# Reading a Binder Against Ribosomal Protein bS6

What does a binder meet when it settles on this face of bS6, a protein of the small ribosomal subunit from Gammaproteobacteria? It meets mostly β-strand: an oily strip, bordered by acidic and basic side chains, with an exposed strand edge that another strand can pair with. Structures and outcomes here are computed, not measured: modelled interface scores decide every verdict, and nobody knows whether any of these designs really binds.

Target, bS6: MKHYEIVFLVHPDRKNQLATMIQNYKKIIESDGGQIHRLEDWGKRQLAYLINKVHKANYSLMNIECTKDALNKLTTSFRFNDAIIRYLIIKVNEPITAMSSILNKEQDLKKLPKINKYENKN
Starting minibinder, 63 residues: GKEEKIIGRPDKPPPDLLQRVPFDLVFVRGYKELDFILDGKEYFAYPKKLAEDEYELTIIDLN

Modelled complex:
Amino acid sequence: MKHYEIVFLVHPDRKNQLATMIQNYKKIIESDGGQIHRLEDWGKRQLAYLINKVHKANYSLMNIECTKDALNKLTTSFRFNDAIIRYLIIKVNEPITAMSSILNKEQDLKKLPKINKYENKN
Amino acid sequence: GKEEKIIGRPDKPPPDLLQRVPFDLVFVRGYKELDFILDGKEYFAYPKKLAEDEYELTIIDLN
């Protein structure tokens, strides 16, 4: 089994389908003995540019452990669901269980180095 | 193109939130290489530290 971090973007007008989508993905993942280690709803967030005529999307993050076959089924489900605007699947080496810094916006900003180090040096 | 380079700076994170995820894995968790799928396409990426607060992510399209 392998570990993945997945972020998928849901059309803002289809947010009411999100719970059903998650149940579907859980079924696909667990059918081959996998599991979801972390599941986060990042809420509606502004896109950097227009995608499919929308400026916002609902971002969801999950960290999963699954078979390659389950990942392929999951990817196929993303591809054919017109409510999914974009998706990102990254292979990771361990279960990531720590809260995403994106959900903790102040904590996320604190962990990044300050702009002043480079802007005014020289 | 088959290869793209993106500069990551903490004070100017990528405006695309999806691009921030791989940078967080590199910057916070120390990943030396990434295998990822974006919208059905396969990519390989690796970082190069340019400065204390600046790194370059090289992204290779595998399709």

On the target, V7, L9, L88 and I90 supply much of the oily surface. E5 brings negative charge; R38 and R86 bring positive charge. The binder lays helix 1 over this surface, with L18, V21, P22 and L25 facing it. Its strand 2 pairs with the target's strand through the backbones of D35 and I37, while F36 rests on L88 and I90. In the loops, D16 and D39 both form salt bridges with target R86. This starting design is the first template, and each candidate is compared with the template of its moment.

## 1. L18D, V21A, L25V and E52D

What happens if three helix residues that face the target change together, along with E52 in a loop? Predicted affinity falls sharply, and the template stays. L18 had touched V7, L9, R86 and L88, V21 had met V7 and L88, and L25 had covered I90 and V92; E52 had no steady contact. The model finds no dependable placement for the new version, so its contacts can't be read. A likely contributor is L18D, which offers a charge to a largely oily patch, but the four mutations aren't separated.

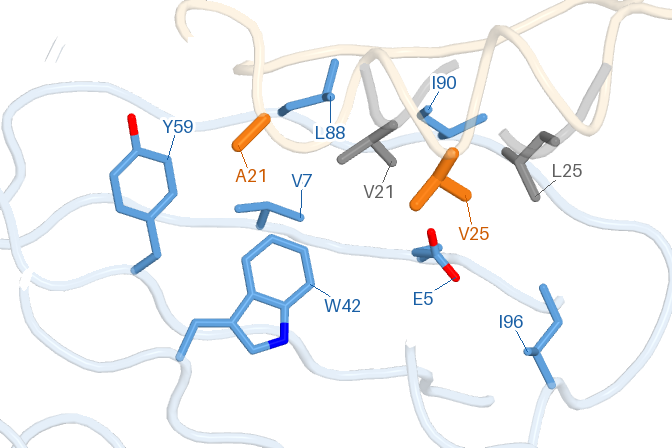
Close-up of V21A and L25V laid onto the earlier design's pose, near target residues V7, L88 and I90; old side chains are gray, new ones orange and target residues blue. Each close-up shows one of several predicted models, with close polar atoms joined by dashes; some don't hold up in repeat predictions, and the text doesn't count them.

## 2. P15E and L25K

Can the helix take a lysine at position 25 while the loop takes a glutamate at 15? Predicted affinity drops steeply, so neither mutation is kept. L25 had rested on I90 and V92. K25 instead forms a salt bridge with target E5 and touches W42, but it also sits near R38, another positive charge. E15 grazes A48 just as P15 did. The binder shifts: L38 gains R86, while D16 loses its salt bridge with R86 and L17 loses Y59 and I102. Perhaps the attraction to E5 doesn't repay the lost oily contact and the nearby like charge.

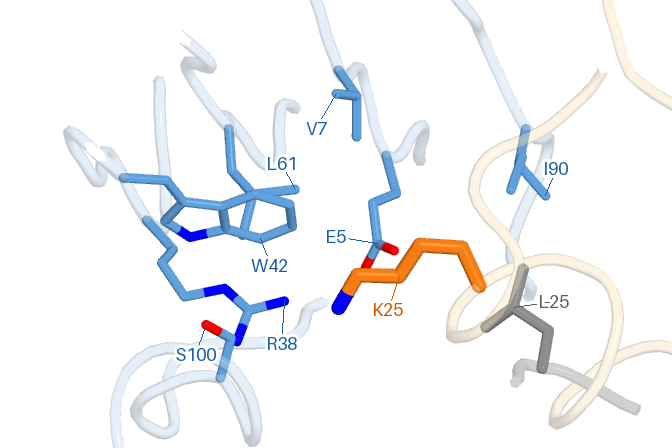
Close-up of L25K, with the old binder laid onto the new pose, near target residues E5, R38, W42 and I90.

## 3. L25A, F27M, R29K and D53N

What if position 25 shrinks to alanine, with changes at 27 and 29 in the same helix and at 53 in a loop? Predicted affinity falls, and the template holds. A25 loses the contacts with I90 and V92, and K29 only skims I96 and S100 where R29 had a firmer hold on I96. Positions 27 and 53 touch nothing steadily before or after. As the binder shifts, L17 leaves I102, L18 leaves V7 and P22 leaves I90. Alanine is probably too small to cover the oily surface that leucine did, though it isn't tested alone.

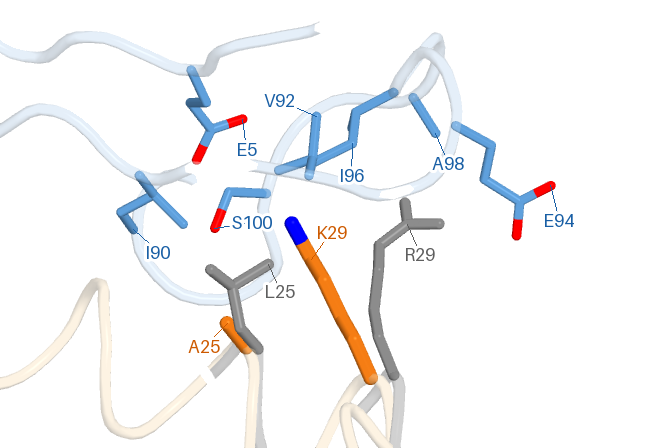
Close-up of R29K and L25A, near target residues I90, V92, E94 and I96.

## 4. D16V, V21Y, D39N and A51V

How much do the two aspartates facing R86 matter, if D16V and D39N arrive with V21Y in the helix and A51V in strand 3? Predicted affinity falls a long way, and none of the four is carried forward. Both aspartates had formed salt bridges with R86, and D39 also bonded to the backbone of Y87. V21 had touched V7 and L88, while A51 had no steady contact. No reliable pose emerges for the candidate. Both mutations facing R86 remove a negative charge, which plausibly weakens the hold on that arginine.

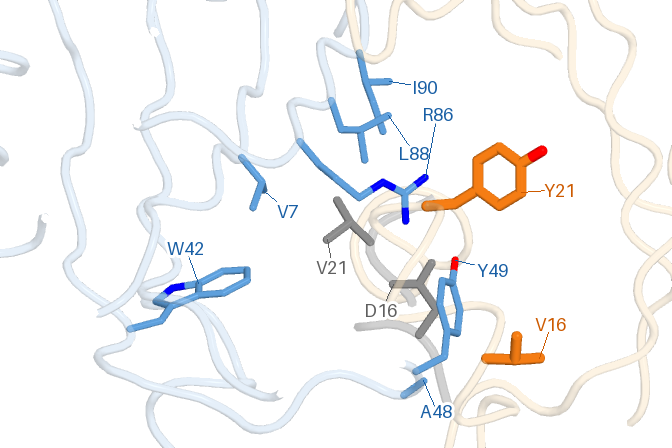
Close-up of V21Y and D16V laid onto the earlier design's pose, near target residues V7, W42, R86 and L88.

## 5. F27Y, L34W, L38F and E52D

Would larger aromatic rings in strand 2 help, with L34W and L38F joined by F27Y in the helix and E52D in a loop? Predicted affinity plunges, leaving the template unchanged. L38 had rested on L88 and L34 had lightly brushed I90; F27 and E52 made no steady contact. The model can't place this version with any certainty, so new contacts are unavailable. The added bulk at 34 and 38 may crowd the strand, but the mutations came as a group.

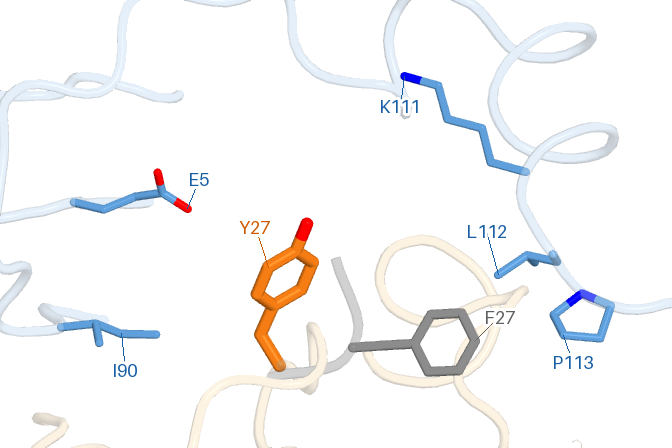
Close-up of F27Y laid onto the earlier design's pose, near target residues E5, I90 and K111.

## 6. D39E and D53Y

Is negative charge at position 39 enough, or does side-chain length count too, when D39E comes with D53Y in another loop? Predicted affinity falls heavily, and D39 remains in the template. The aspartate had paired with R86 and bonded to the backbone of Y87; the glutamate makes no steady contact. Y53 gains P113, but the whole binder now sits differently. Charge is preserved at 39, so the extra length may be what the site tolerates poorly, although D53Y could also have a part in the move.

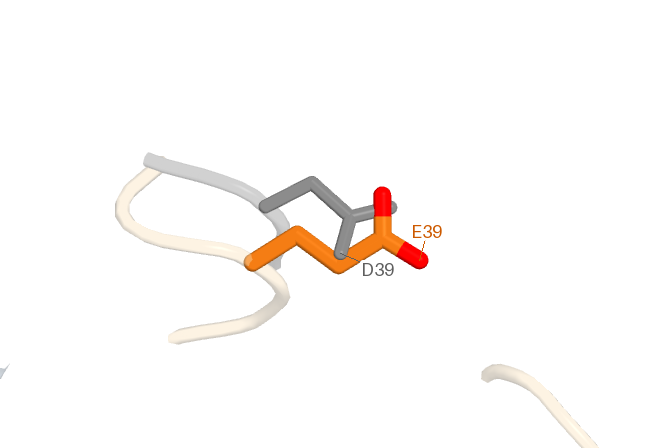
Close-up of D39E, with the old binder laid onto the new pose; no target residue is close enough to be drawn.

## 7. F36V and D39Q

What does the strand lose if F36 becomes valine and neighboring D39 becomes glutamine? Predicted affinity sinks far below the template's, and both mutations are dropped. F36 had covered L88 and I90, while D39 had held R86 and the backbone of Y87. The model offers no trustworthy arrangement to replace them. Valine presents less oily surface than phenylalanine, and glutamine has no charge for R86; either could contribute, and this pairing can't say which matters more.

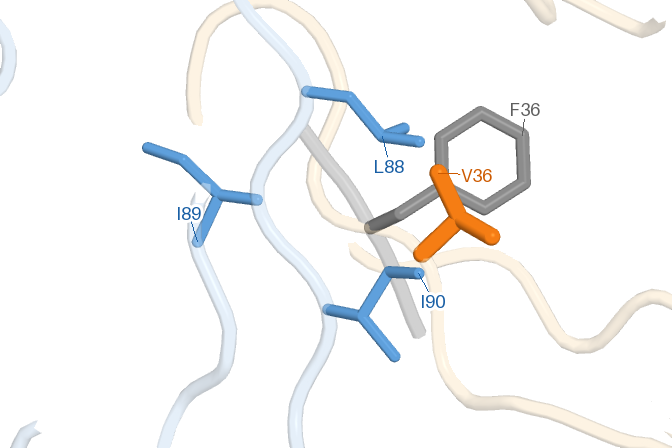
Close-up of F36V, near target residues L88, I89 and I90.

## 8. P22L and D24E

Now back to the helix: what if P22 becomes leucine and D24 becomes glutamate? Predicted affinity rises strongly, and both mutations enter the template. L22 keeps the contact with I90. D24 had only skimmed S101 and I102, whereas E24 hydrogen-bonds to S101. L38 also gains R86. There are losses too: D16 gives up its salt bridge with R86, L18 leaves L9 and V21 leaves L88. The longer glutamate may simply reach S101 better, but how the gain divides between the two mutations is unknown.

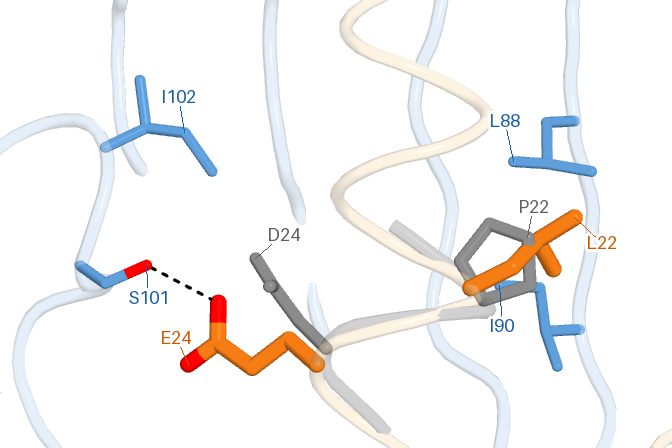
Close-up of P22L and D24E, near target residues L88, I90, S101 and I102.

## 9. P10V, F36E, K49R and D53K

Can strand 2 carry a negative charge at position 36, with other changes at 10, 49 and 53? Predicted affinity collapses, and the template with L22 and E24 stands. F36 had been resting on L88 and I90, while the other three residues had no steady contact with the target. No dependable pose appears for the candidate. A charged glutamate is a poor match for two oily side chains, which probably contributes.

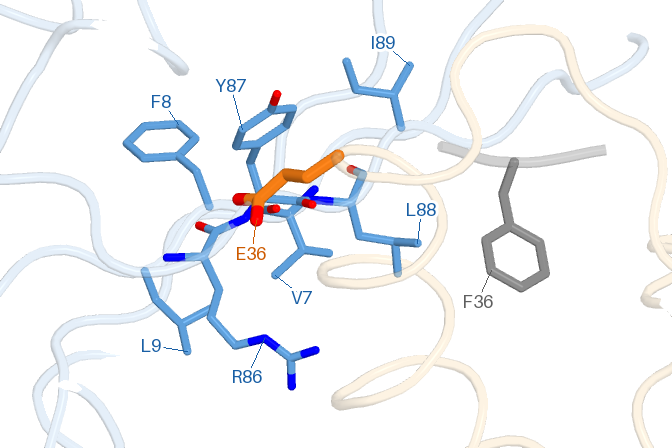
Close-up of F36E laid onto the earlier design's pose, near target residues V7, L9, R86 and L88.

## 10. E24L, F36E, K49I and Y55S

And if F36E returns in different company, with E24L in the helix, K49I in strand 3 and Y55S in strand 4? Predicted affinity again falls sharply, and nothing is kept. E24 had hydrogen-bonded to S101 and F36 had covered L88 and I90; K49 and Y55 were clear of the target. The model can't settle on a placement here either. The mismatch between glutamate and an oily patch is again a fair suspicion, and leucine at 24 can't make its predecessor's side-chain hydrogen bond.

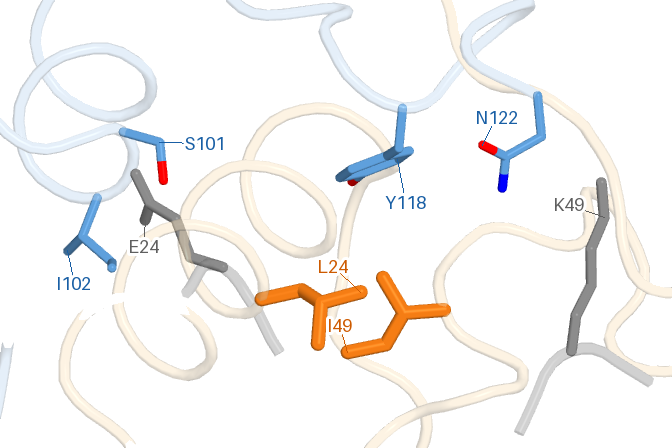
Close-up of E24L and K49I laid onto the earlier design's pose, near target residues S101, I102 and Y118.

## 11. D16N, E24K, F27Y and I37V

What do four modest swaps do: D16N in a loop, E24K and F27Y in the helix, and I37V in strand 2? Predicted affinity falls, so the template is unchanged. N16 still grazes A48, Y49 and R86, as D16 did. V37 keeps the backbone pairing with I89, and position 27 stays out of contact. The visible change is at 24, where lysine gives up the hydrogen bond to S101 and rests on I102. That loss may matter, but the contacts alone don't settle the result.

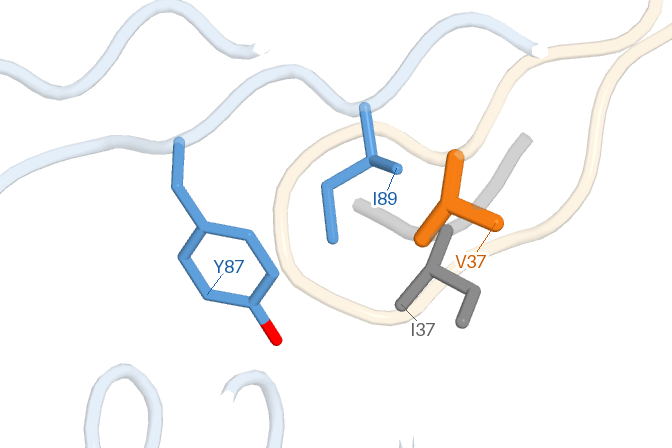
Close-up of I37V, near target residues Y87 and I89.

## 12. P10R and V21R

Could an arginine at helix position 21 make use of E5, with a second arginine at loop position 10? Predicted affinity holds about level, and the template isn't replaced. V21 had touched V7 and W42. R21 turns to E5, forming a salt bridge, but lies close to the like charge of R38. R10 touches nothing steadily. Elsewhere D16 regains R86 and L18 regains L9, while L25 loses V92. Attraction to E5 and repulsion from R38 may partly cancel.

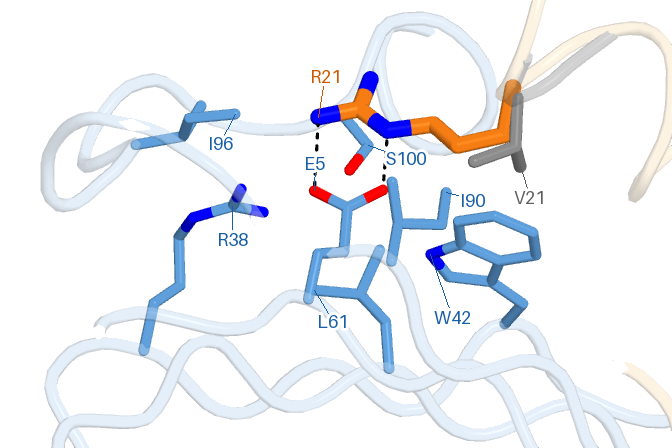
Close-up of V21R, near target residues E5, R38, W42 and I90.

## 13. R29K and L34M

Does the helix need arginine at 29, or will lysine do, with L34M alongside in strand 2? Predicted affinity barely moves, and the template keeps R29 and L34. K29 retains both the salt bridge with E94 and the contact with I96. M34 loses only L34's slight brush with I90. Lysine carries the same positive charge as arginine, which probably explains why so little changes.

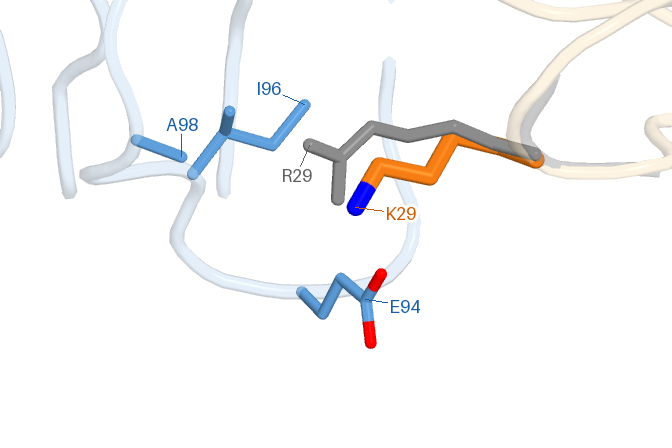
Close-up of R29K, near target residues E94, I96 and A98.

## 14. Q19L, V21R, L25K and F27Y

What if E5 is approached by two basic residues, V21R and L25K, with Q19L and F27Y in the same helix? Predicted affinity rises, and all four mutations join the template. R21 forms a salt bridge with E5 and touches W42, though R38 is still near. K25 also pairs with E5 and, while giving up I90, keeps V92. Positions 19 and 27 have no steady contact. The binder shifts: D16 regains R86, but L17 loses R45, and E24 loses S101 and now lies near the like charge of E5. Two positive charges around one acid may account for part of the gain, yet no single mutation can claim it.

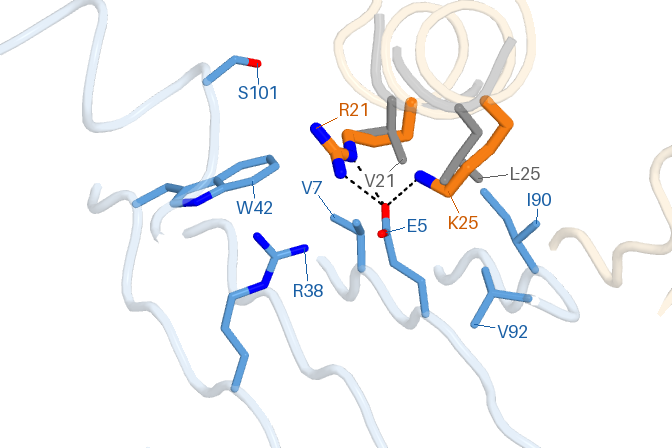
Close-up of V21R and L25K, near target residues E5, R38, W42, I90 and V92.

## 15. R9K, E24D, D35M and L38F

With that template in place, can strand 2 accept D35M and L38F, with R9K in a loop and E24D in the helix? Predicted affinity falls, and the template stays. M35 keeps the backbone pairing with K91. F38 touches R86 as well as L88, and L22 gains L88. Against that, K9 loses R9's light touch on Y118, E119 and N120, D24 merely grazes S101, and D16 loses its salt bridge with R86. That lost charge pairing may contribute, though candidate 8 improved without it, so the explanation is incomplete.

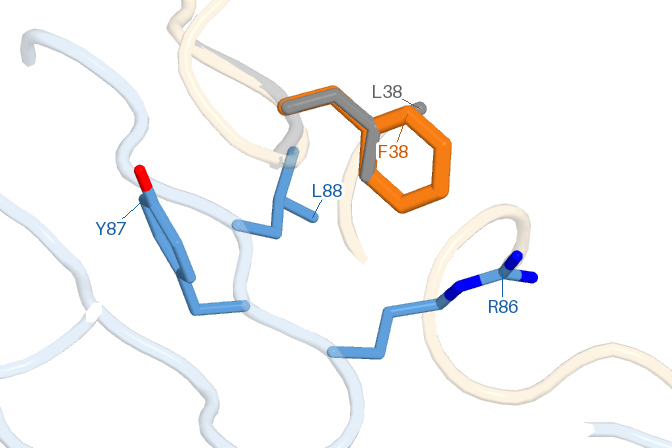
Close-up of L38F, near target residues R86, Y87 and L88.

## 16. P10R, Y27F, R29Y and A51S

Is R29's charge essential, if R29Y comes with P10R, Y27F and A51S? Predicted affinity stays about where it was, and the template is kept. Y29 still rests on I96, as R29 did. The other three positions have no steady target contact before or after, even though the binder shifts. Tyrosine's ring can offer oily surface to I96, which may be enough here.

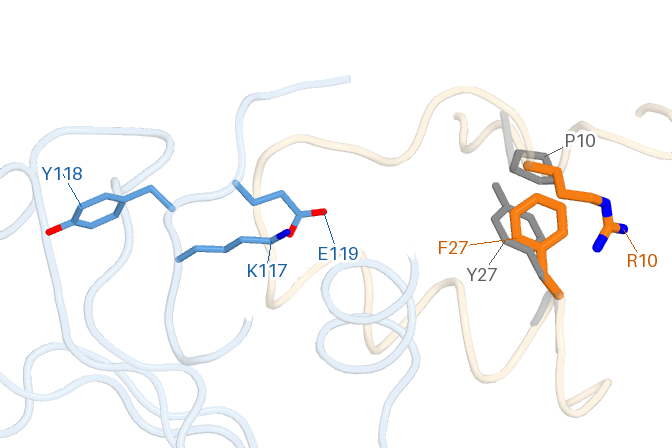
Close-up of P10R and Y27F, near target residues K117, Y118 and E119.

## 17. I7E, D16E, I37M and L38F

Finally, can D16 be lengthened to glutamate while strand 2 takes I37M and L38F and strand 1 takes I7E? Predicted affinity falls, and none of these mutations is adopted. E16 leaves R86 and rests on L112. M37 keeps its backbone pairing with I89 and adds side-chain contact there; F38 touches both R86 and L88. Position 7 stays clear of the target. The shifted binder gains contacts from F23, Y55 and E56 to P113, K114 and N116, but P15 leaves A48, L18 leaves R86 and D39 loses its side-chain bond to the backbone of Y87. The longer acid at 16 may suit R86 less well, despite its unchanged charge.

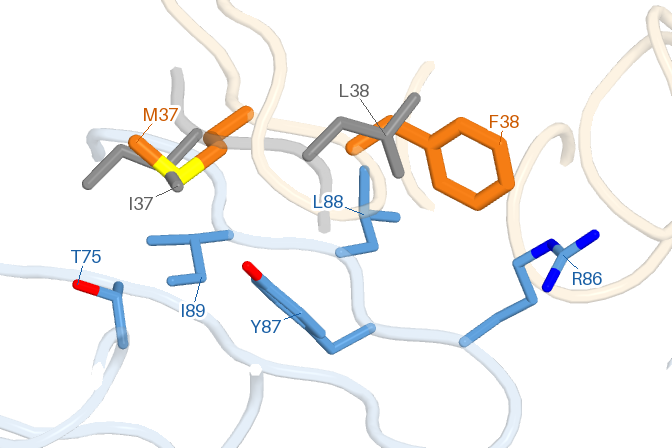
Close-up of I37M and L38F, near target residues R86, Y87, L88 and I89.

## What this surface asks for

Which design leads overall? It is candidate 14, carrying P22L, D24E, Q19L, V21R, L25K and F27Y, with predicted affinity far above the starting design's.

Final design: GKEEKIIGRPDKPPPDLLLRRLFEKVYVRGYKELDFILDGKEYFAYPKKLAEDEYELTIIDLN

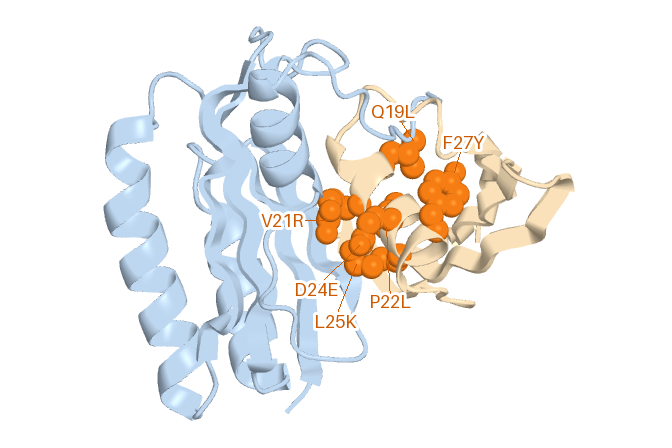
The whole final complex, with the target pale blue, the binder pale orange and the side chains that differ from the start shown as orange spheres.

What do the predictions favor? In strand 2, they favor an oily aromatic at 36 against L88 and I90: valine and glutamate both came with steep falls, always in company. Leucine at 38 looks safer than phenylalanine, which accompanied a fall each time, even when it gained contact with R86. Backbone pairing at 35 and 37 is worth keeping, but it doesn't guarantee a good result.

Around R86, aspartate is favored at 39, where asparagine, glutamine and glutamate all came with large falls. Aspartate also looks the best choice at 16, with less certainty, since its salt bridge came and went while the template improved.

In the helix, an oily residue at 18 suits V7, L9 and L88, and leucine at 22 suits I90. Near E5, basic residues at 21 and 25 are favored together, in the setting of the final helix. Lysine at 25 came with a steep fall in the original setting, so it isn't a universal rule. Glutamate at 24 is a reasonable choice, though its contacts change with the pose. Position 29 is more forgiving: lysine and tyrosine each held level when I96 stayed covered.

What is best avoided? Charge against the oily strip, loss of the acids facing R86, and extra bulk in strand 2. Most mutations traveled in groups, so these are leanings, not laws.